# A nanobody against the helices and loops of a transposon-transfer assisting protein

The surface covered by this nanobody lay on the transposon-transfer assisting protein from Bacillota. Helices supplied a patch of leucine, isoleucine and methionine side chains, bordered by polar ones. Beside it ran an aspartate-rich loop and the target's C-terminal stretch, which mixed hydrophobic and acidic residues.

Target sequence: MNNVPFTIEEENLICIYHKHDRRRTIAAISDALPDMDADMRPLAEQTIHKLHNITDAAFEETQFTMTLSDAE

Starting nanobody sequence: EVQLLESGGGEVQPGGSLRLSCAASGFTLSTSIVSWYRQAPGKQREWVSTIFPIGRTLYAESVKGRFTISRDNAKNTLYLQMSSLRAEDTAVYYCAKARGLSGSAYDEENYAYWGQGTLVTVKP

Residues are numbered sequentially along each chain, without an antibody numbering scheme. Of the binder's three antigen-binding loops, CDR1 lay near target I16 and Y17, and CDR2 faced M66, L68 and D70 in the C-terminal stretch. CDR3 reached across the helices, that stretch, and the acidic loop carrying D37 and D39.

All structures and effects on binding here were computed from a prediction model's assessment of the interface, and none was measured. Each variant made one swap in the running best and was compared with it.

## The C-terminal stretch and the acidic loop

F52Y, in the binder's CDR2, gave a likely better binder than the starting design, according to the prediction. Phenylalanine and tyrosine both rested against target L68, while binder A105 lost a backbone hydrogen bond to target S69. Tyrosine keeps the ring and adds a hydroxyl, which may have suited this partly polar stretch, though the contacts at this step did not explain the gain. The swap was carried forward.

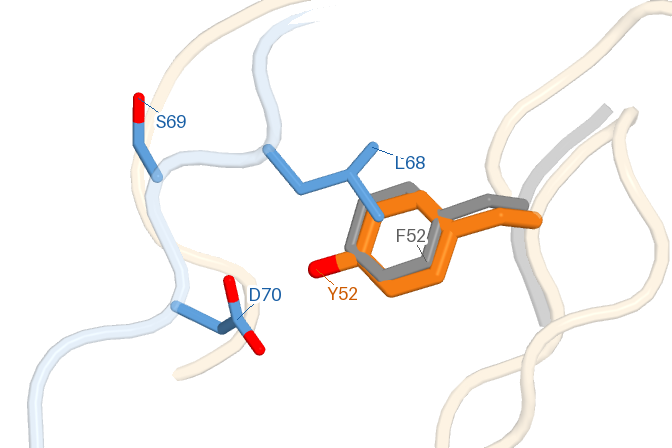
F52Y beside target L68, S69 and D70, with the old side chain in gray, the new one in orange and target residues in blue. Each close-up shows one of several predicted models, with close polar atoms joined by dashes; the description keeps to bonds found in a majority of the models.

After Y113H in CDR3, the modelled interface was about as stable as before. The tyrosine had leaned on target D37 and D39 and hydrogen-bonded to D39, whereas the smaller histidine only grazed them. Those interactions were apparently not essential, but with nothing gained, Y113 stayed.

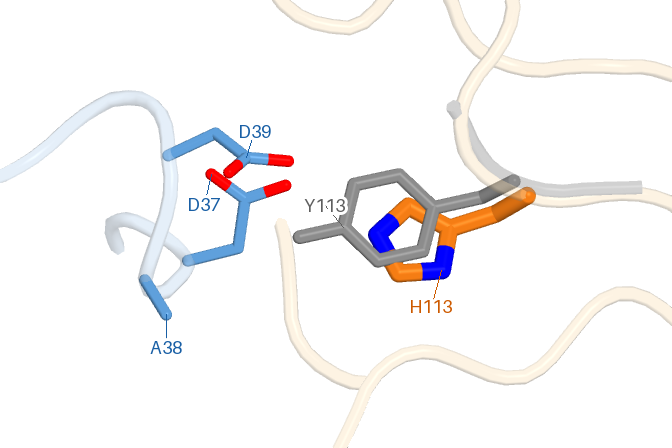
Y113H beside target D37, A38 and D39.

R99G, also in CDR3, was predicted to reduce affinity sharply. Arginine had lain against target D39, and with glycine in its place the binder could not be positioned reliably. The swap removed a positive side chain next to an acidic loop and gave the backbone more freedom, either of which could have mattered. R99 was retained.

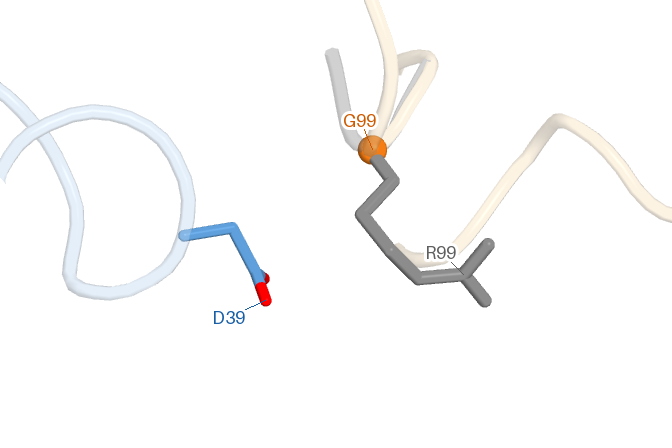
R99G near target D39, with the variant laid onto the earlier design's pose.

## The helical face and its surroundings

With L101I in CDR3, the binder was expected to bind much worse. Leucine had nestled among target N12, L13, I16, M40 and L43, with backbone hydrogen bonds to E9 and N12. The isoleucine variant yielded no trustworthy arrangement of the complex and was dropped. The two side chains match in size and are both hydrophobic, but isoleucine branches closer to the backbone, which suggests that this site was sensitive to shape.

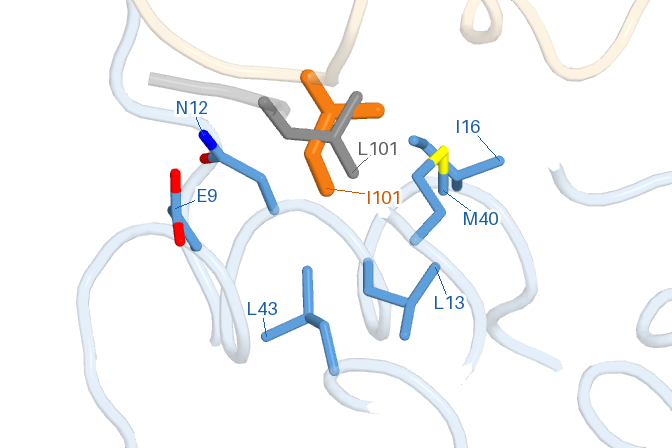
L101I among target E9, N12, L13, I16, M40 and L43.

Against the running best, R56K in CDR2 was computed to bind about equally well. In that design arginine only brushed target L68, and lysine made similarly faint contact with L68, A71 and E72. Exchanging one loosely engaged positive side chain for another seemed to matter little, and R56 stayed.

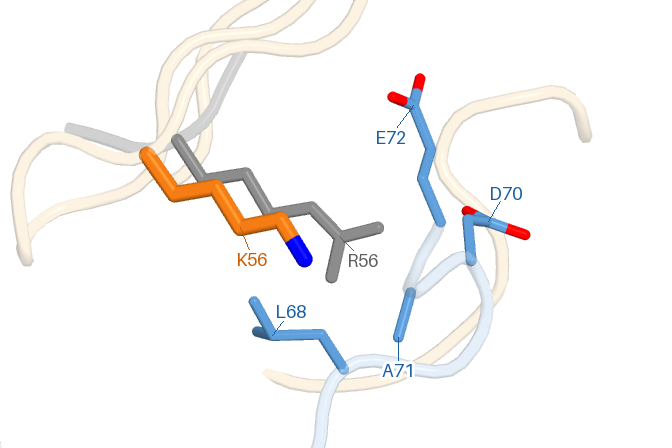
R56K near target L68, D70, A71 and E72.

T31V in CDR1 was predicted to be on par with the running best. Valine sat against target I16 and Y17, just as threonine had. It has nearly the same shape, with a methyl in place of the hydroxyl, and the extra hydrophobicity brought no evident benefit. T31 was kept.

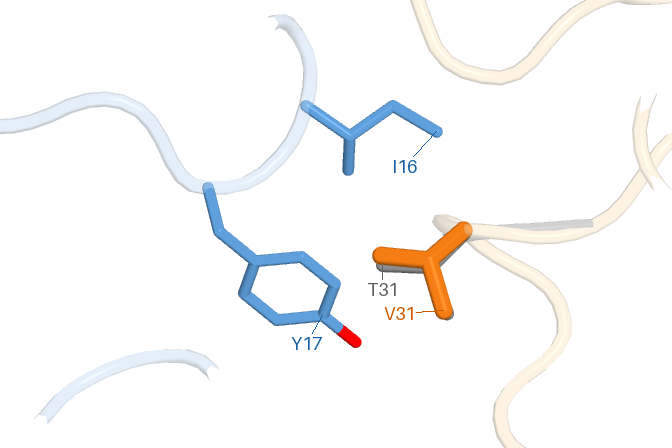
T31V beside target I16 and Y17.

The computed interface was far less stable after L101H in CDR3. Leucine's fit against target L13, I16, M40 and L43 gave way to a complex too uncertain to read contacts from. A flat, polar imidazole was probably a poor partner for these nonpolar side chains, since burying it costs hydrogen bonds to water. The swap was set aside.

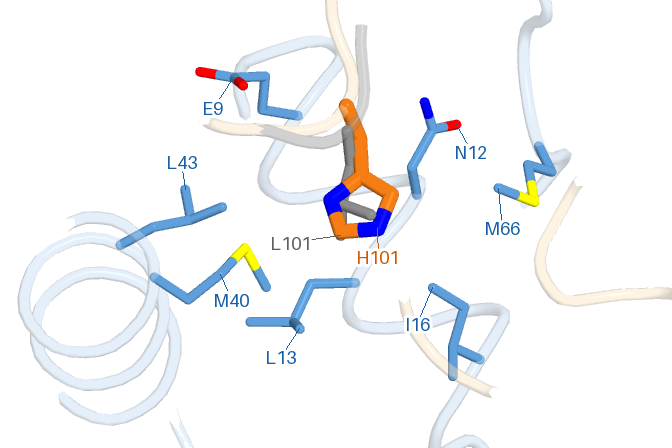
L101H, laid onto the earlier design's pose, among target E9, N12, L13, I16, M40, L43 and M66.

L101W brought a large drop in predicted affinity. Again no dependable binding geometry emerged, so leucine stayed. Tryptophan offers ample hydrophobic surface, but its fused rings may have been too large for the space leucine occupied. Together with isoleucine and histidine, it suggested that this site selected for size and shape as well as nonpolar character.

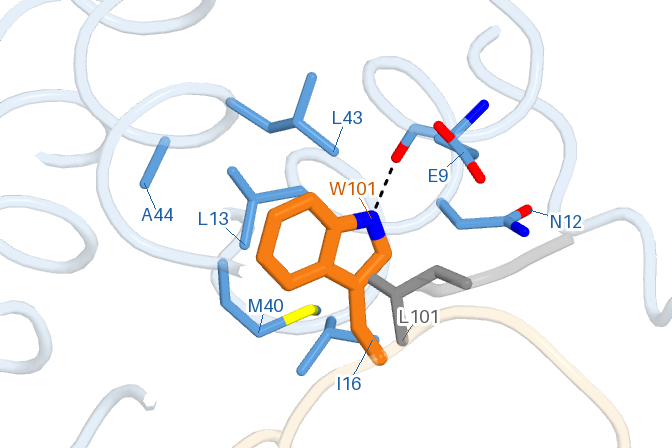
L101W among target E9, N12, L13, I16, M40, L43 and A44.

## Where CDR2 and CDR3 met the flanks of the hydrophobic patch

With R99L in CDR3, the binder was expected to hold the target far more weakly. Leucine scarcely reached target D39, against which arginine had rested. Because both leucine and glycine fared badly, extra backbone freedom could not be the whole explanation. Arginine's reach and positive charge were the likelier requirements, although its modelled contact with D39 was not a salt bridge. R99 remained.

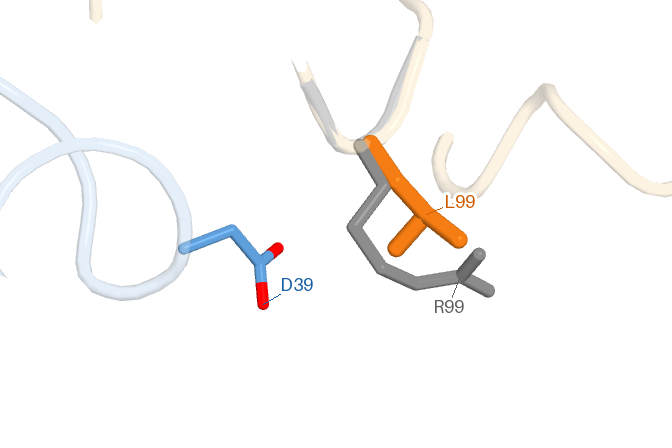
R99L beside target D39.

Y52M in CDR2 gave what was predicted to be a much poorer binder than the running best. Methionine still met target L68, as tyrosine had, so the contact alone did not account for the loss. A rigid aromatic ring, shared by phenylalanine and tyrosine, may have provided support that a flexible chain could not. Y52 was retained.

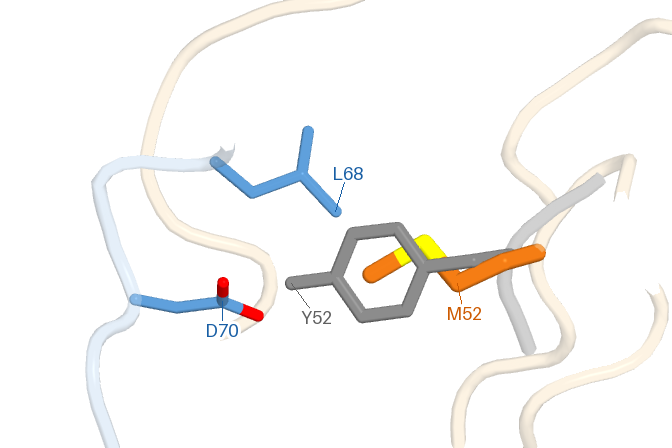
Y52M beside target L68 and D70.

Compared with the running best, S102K in CDR3 bound about equally well in the prediction. Serine and lysine each lay against target E9, and no salt bridge appeared. Opposite charges on a protein surface often gain little from being neighbours, because water already stabilizes them well. S102 stayed.

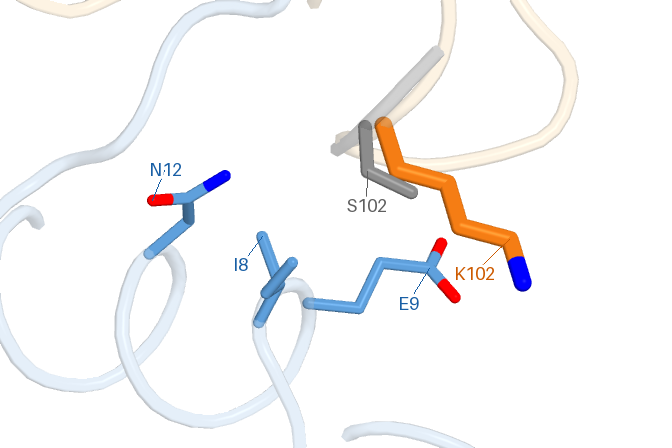
S102K near target I8, E9 and N12.

G100N in CDR3 was modelled as a poorer binder than the running best. Glycine had only skimmed target E9 and M40. Asparagine pressed against E9, but the adjacent binder L101 lost its backbone hydrogen bond to that residue, while binder R56 gained a salt bridge to target E72. Adding a side chain may have disturbed the backbone that positioned L101, at a cost the new salt bridge did not repay. G100 was kept.

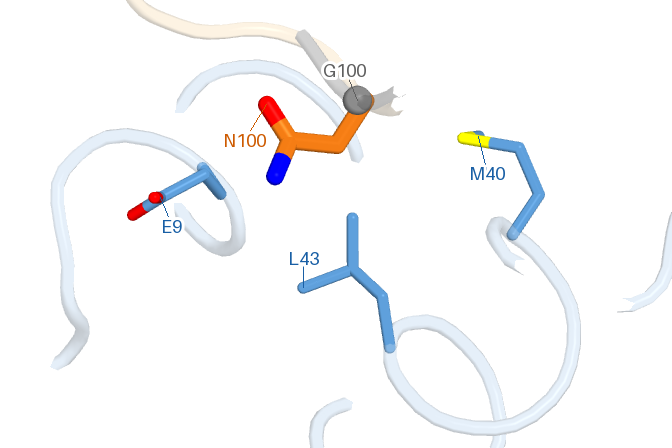
G100N near target E9, M40 and L43.

## Between the helix and the C-terminal stretch

After P53F in CDR2, the predicted interface was more stable. Proline had touched target I16 and M66, and phenylalanine kept those partners while extending to N12 and L68. The larger ring plausibly filled space between the helix and the C-terminal stretch.

Shifts elsewhere may also have contributed. Binder S102 gained backbone and side-chain hydrogen bonds to target E9, and binder Y113 gained a hydrogen bond to target D37, while binder T31 lost contact with target Y17. P53F joined F52Y in the running best.

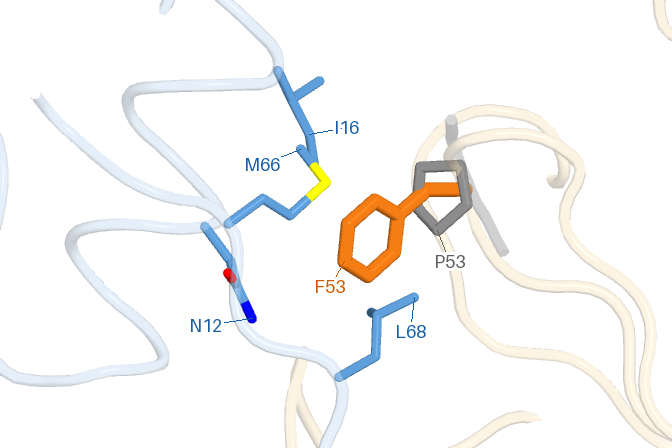
P53F among target N12, I16, M66 and L68.

F53Y was roughly neutral for computed affinity. Tyrosine preserved the contacts with target I16, M66 and L68 and formed a hydrogen bond to N12. Meanwhile, binder R56 eased away from target L68, and binder S102 from target E9. Either ring appeared to serve here, and the new hydrogen bond offered no net advantage, so F53 stayed.

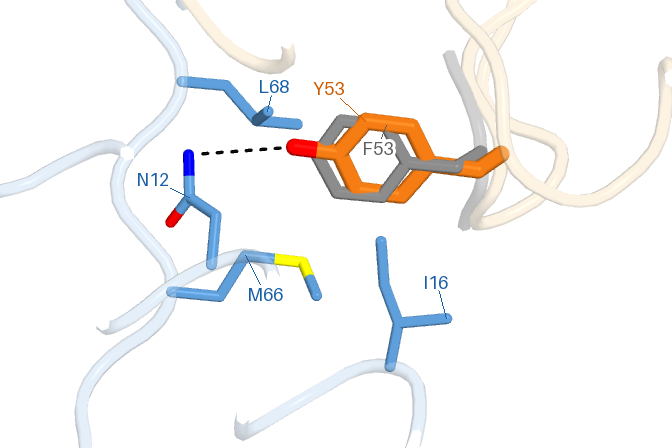
F53Y among target N12, I16, M66 and L68.

With R56K, now made alongside F53, the binder was again expected to bind about as well as before. This time arginine had been resting on target L68, while lysine made only glancing contact with L68 and A71. That packing seemed to contribute little, and the running best was unchanged.

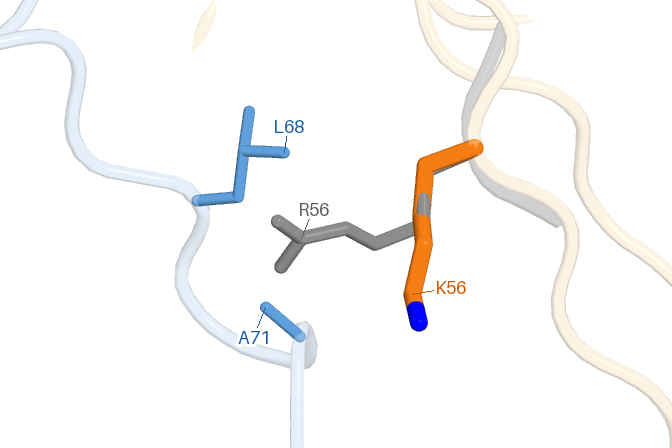
R56K near target L68 and A71.

Relative to the running best, I54S in CDR2 was predicted to bind better. Isoleucine had sat against target M66 and L68, which serine hardly reached, and binder S102 lost its hydrogen bonds to target E9. These lost contacts did not explain the improvement. One possibility is that, with binder F53 already covering M66 and L68, a small polar neighbour let the loop settle more comfortably. I54S was carried forward.

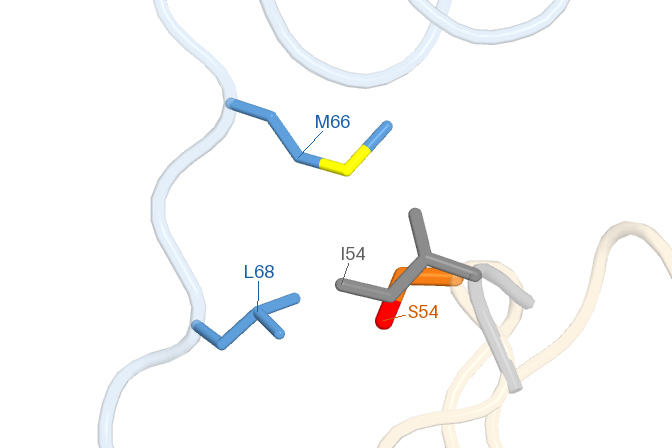
I54S beside target M66 and L68.

S54M gave a likely poorer binder than the running best, as computed. Methionine restored the close contact with target M66 and L68 that serine lacked, so more contact did not mean a better design. Both isoleucine and methionine ranked below serine, consistent with hydrophobic bulk being unhelpful next to binder F53. S54 remained.

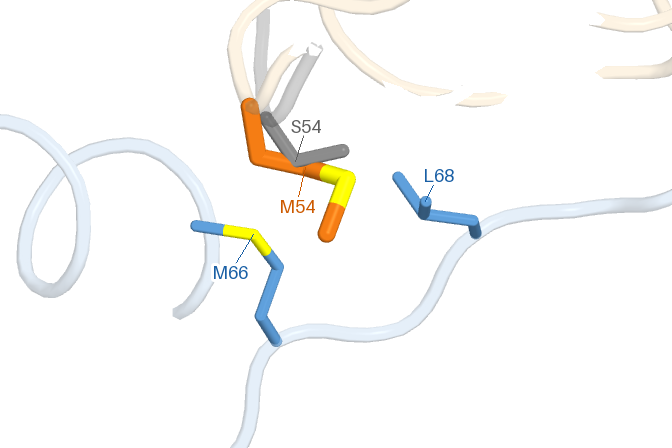
S54M beside target M66 and L68.

The modelled interface after S102H in CDR3 was about as stable as before. Serine had contacted target E9, whereas histidine spread across I8, E9, T67 and S69. As with lysine earlier, the larger side chain was accommodated without evident benefit, suggesting a tolerant position. S102 was kept.

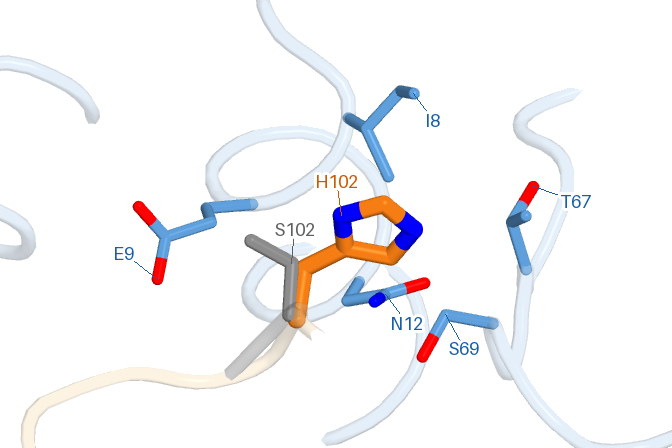
S102H among target I8, E9, N12, T67 and S69.

## The interface as a whole

The best design overall carried F52Y, P53F and I54S, all in CDR2. It ranked far above the start in predicted binding, and its interface was modelled with confidence.

Final nanobody sequence: EVQLLESGGGEVQPGGSLRLSCAASGFTLSTSIVSWYRQAPGKQREWVSTIYFSGRTLYAESVKGRFTISRDNAKNTLYLQMSSLRAEDTAVYYCAKARGLSGSAYDEENYAYWGQGTLVTVKP

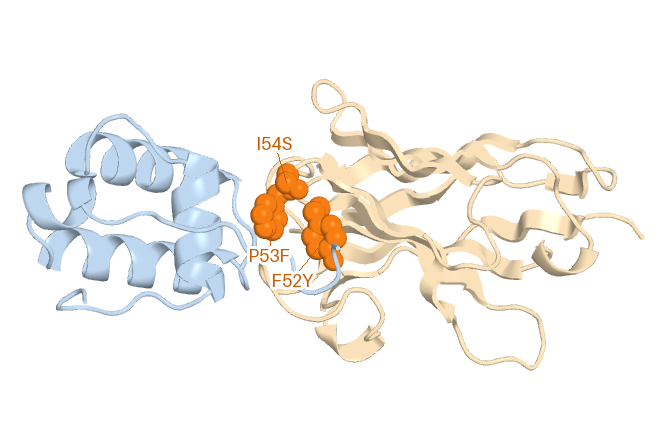
The whole final complex, with the target in pale blue, the binder in pale orange and the side chains changed by F52Y, P53F and I54S as orange spheres.

Against the target's helices, the predictions favored leucine at binder position 101, fitted among target L13, I16, M40 and L43. They favored glycine just before it at 100, and a long, positive arginine at 99 facing target D39. In CDR2 they favored tyrosine at 52, which lay on target L68 and, in the final model, hydrogen-bonded to D70. Next came an aromatic ring at 53, either phenylalanine or tyrosine, spanning target I16, M66 and L68, followed by a small serine at 54.

Binder K97 also formed a salt bridge with target D37, and binder residues 103 to 106 engaged target S69 and D70, but none of these was varied, so their importance remained untested. Binder positions 31, 56, 102 and 113 tolerated the swaps tried without improving.

The predictions argued against changing the shape of binder L101, replacing R99 with a shorter uncharged residue, giving up the ring at 52, putting asparagine at 100, or placing hydrophobic bulk at 54 beside F53. They favored preserving the CDR3 segment from R99 to L101 and meeting the C-terminal stretch with two aromatic residues and a small neighbour.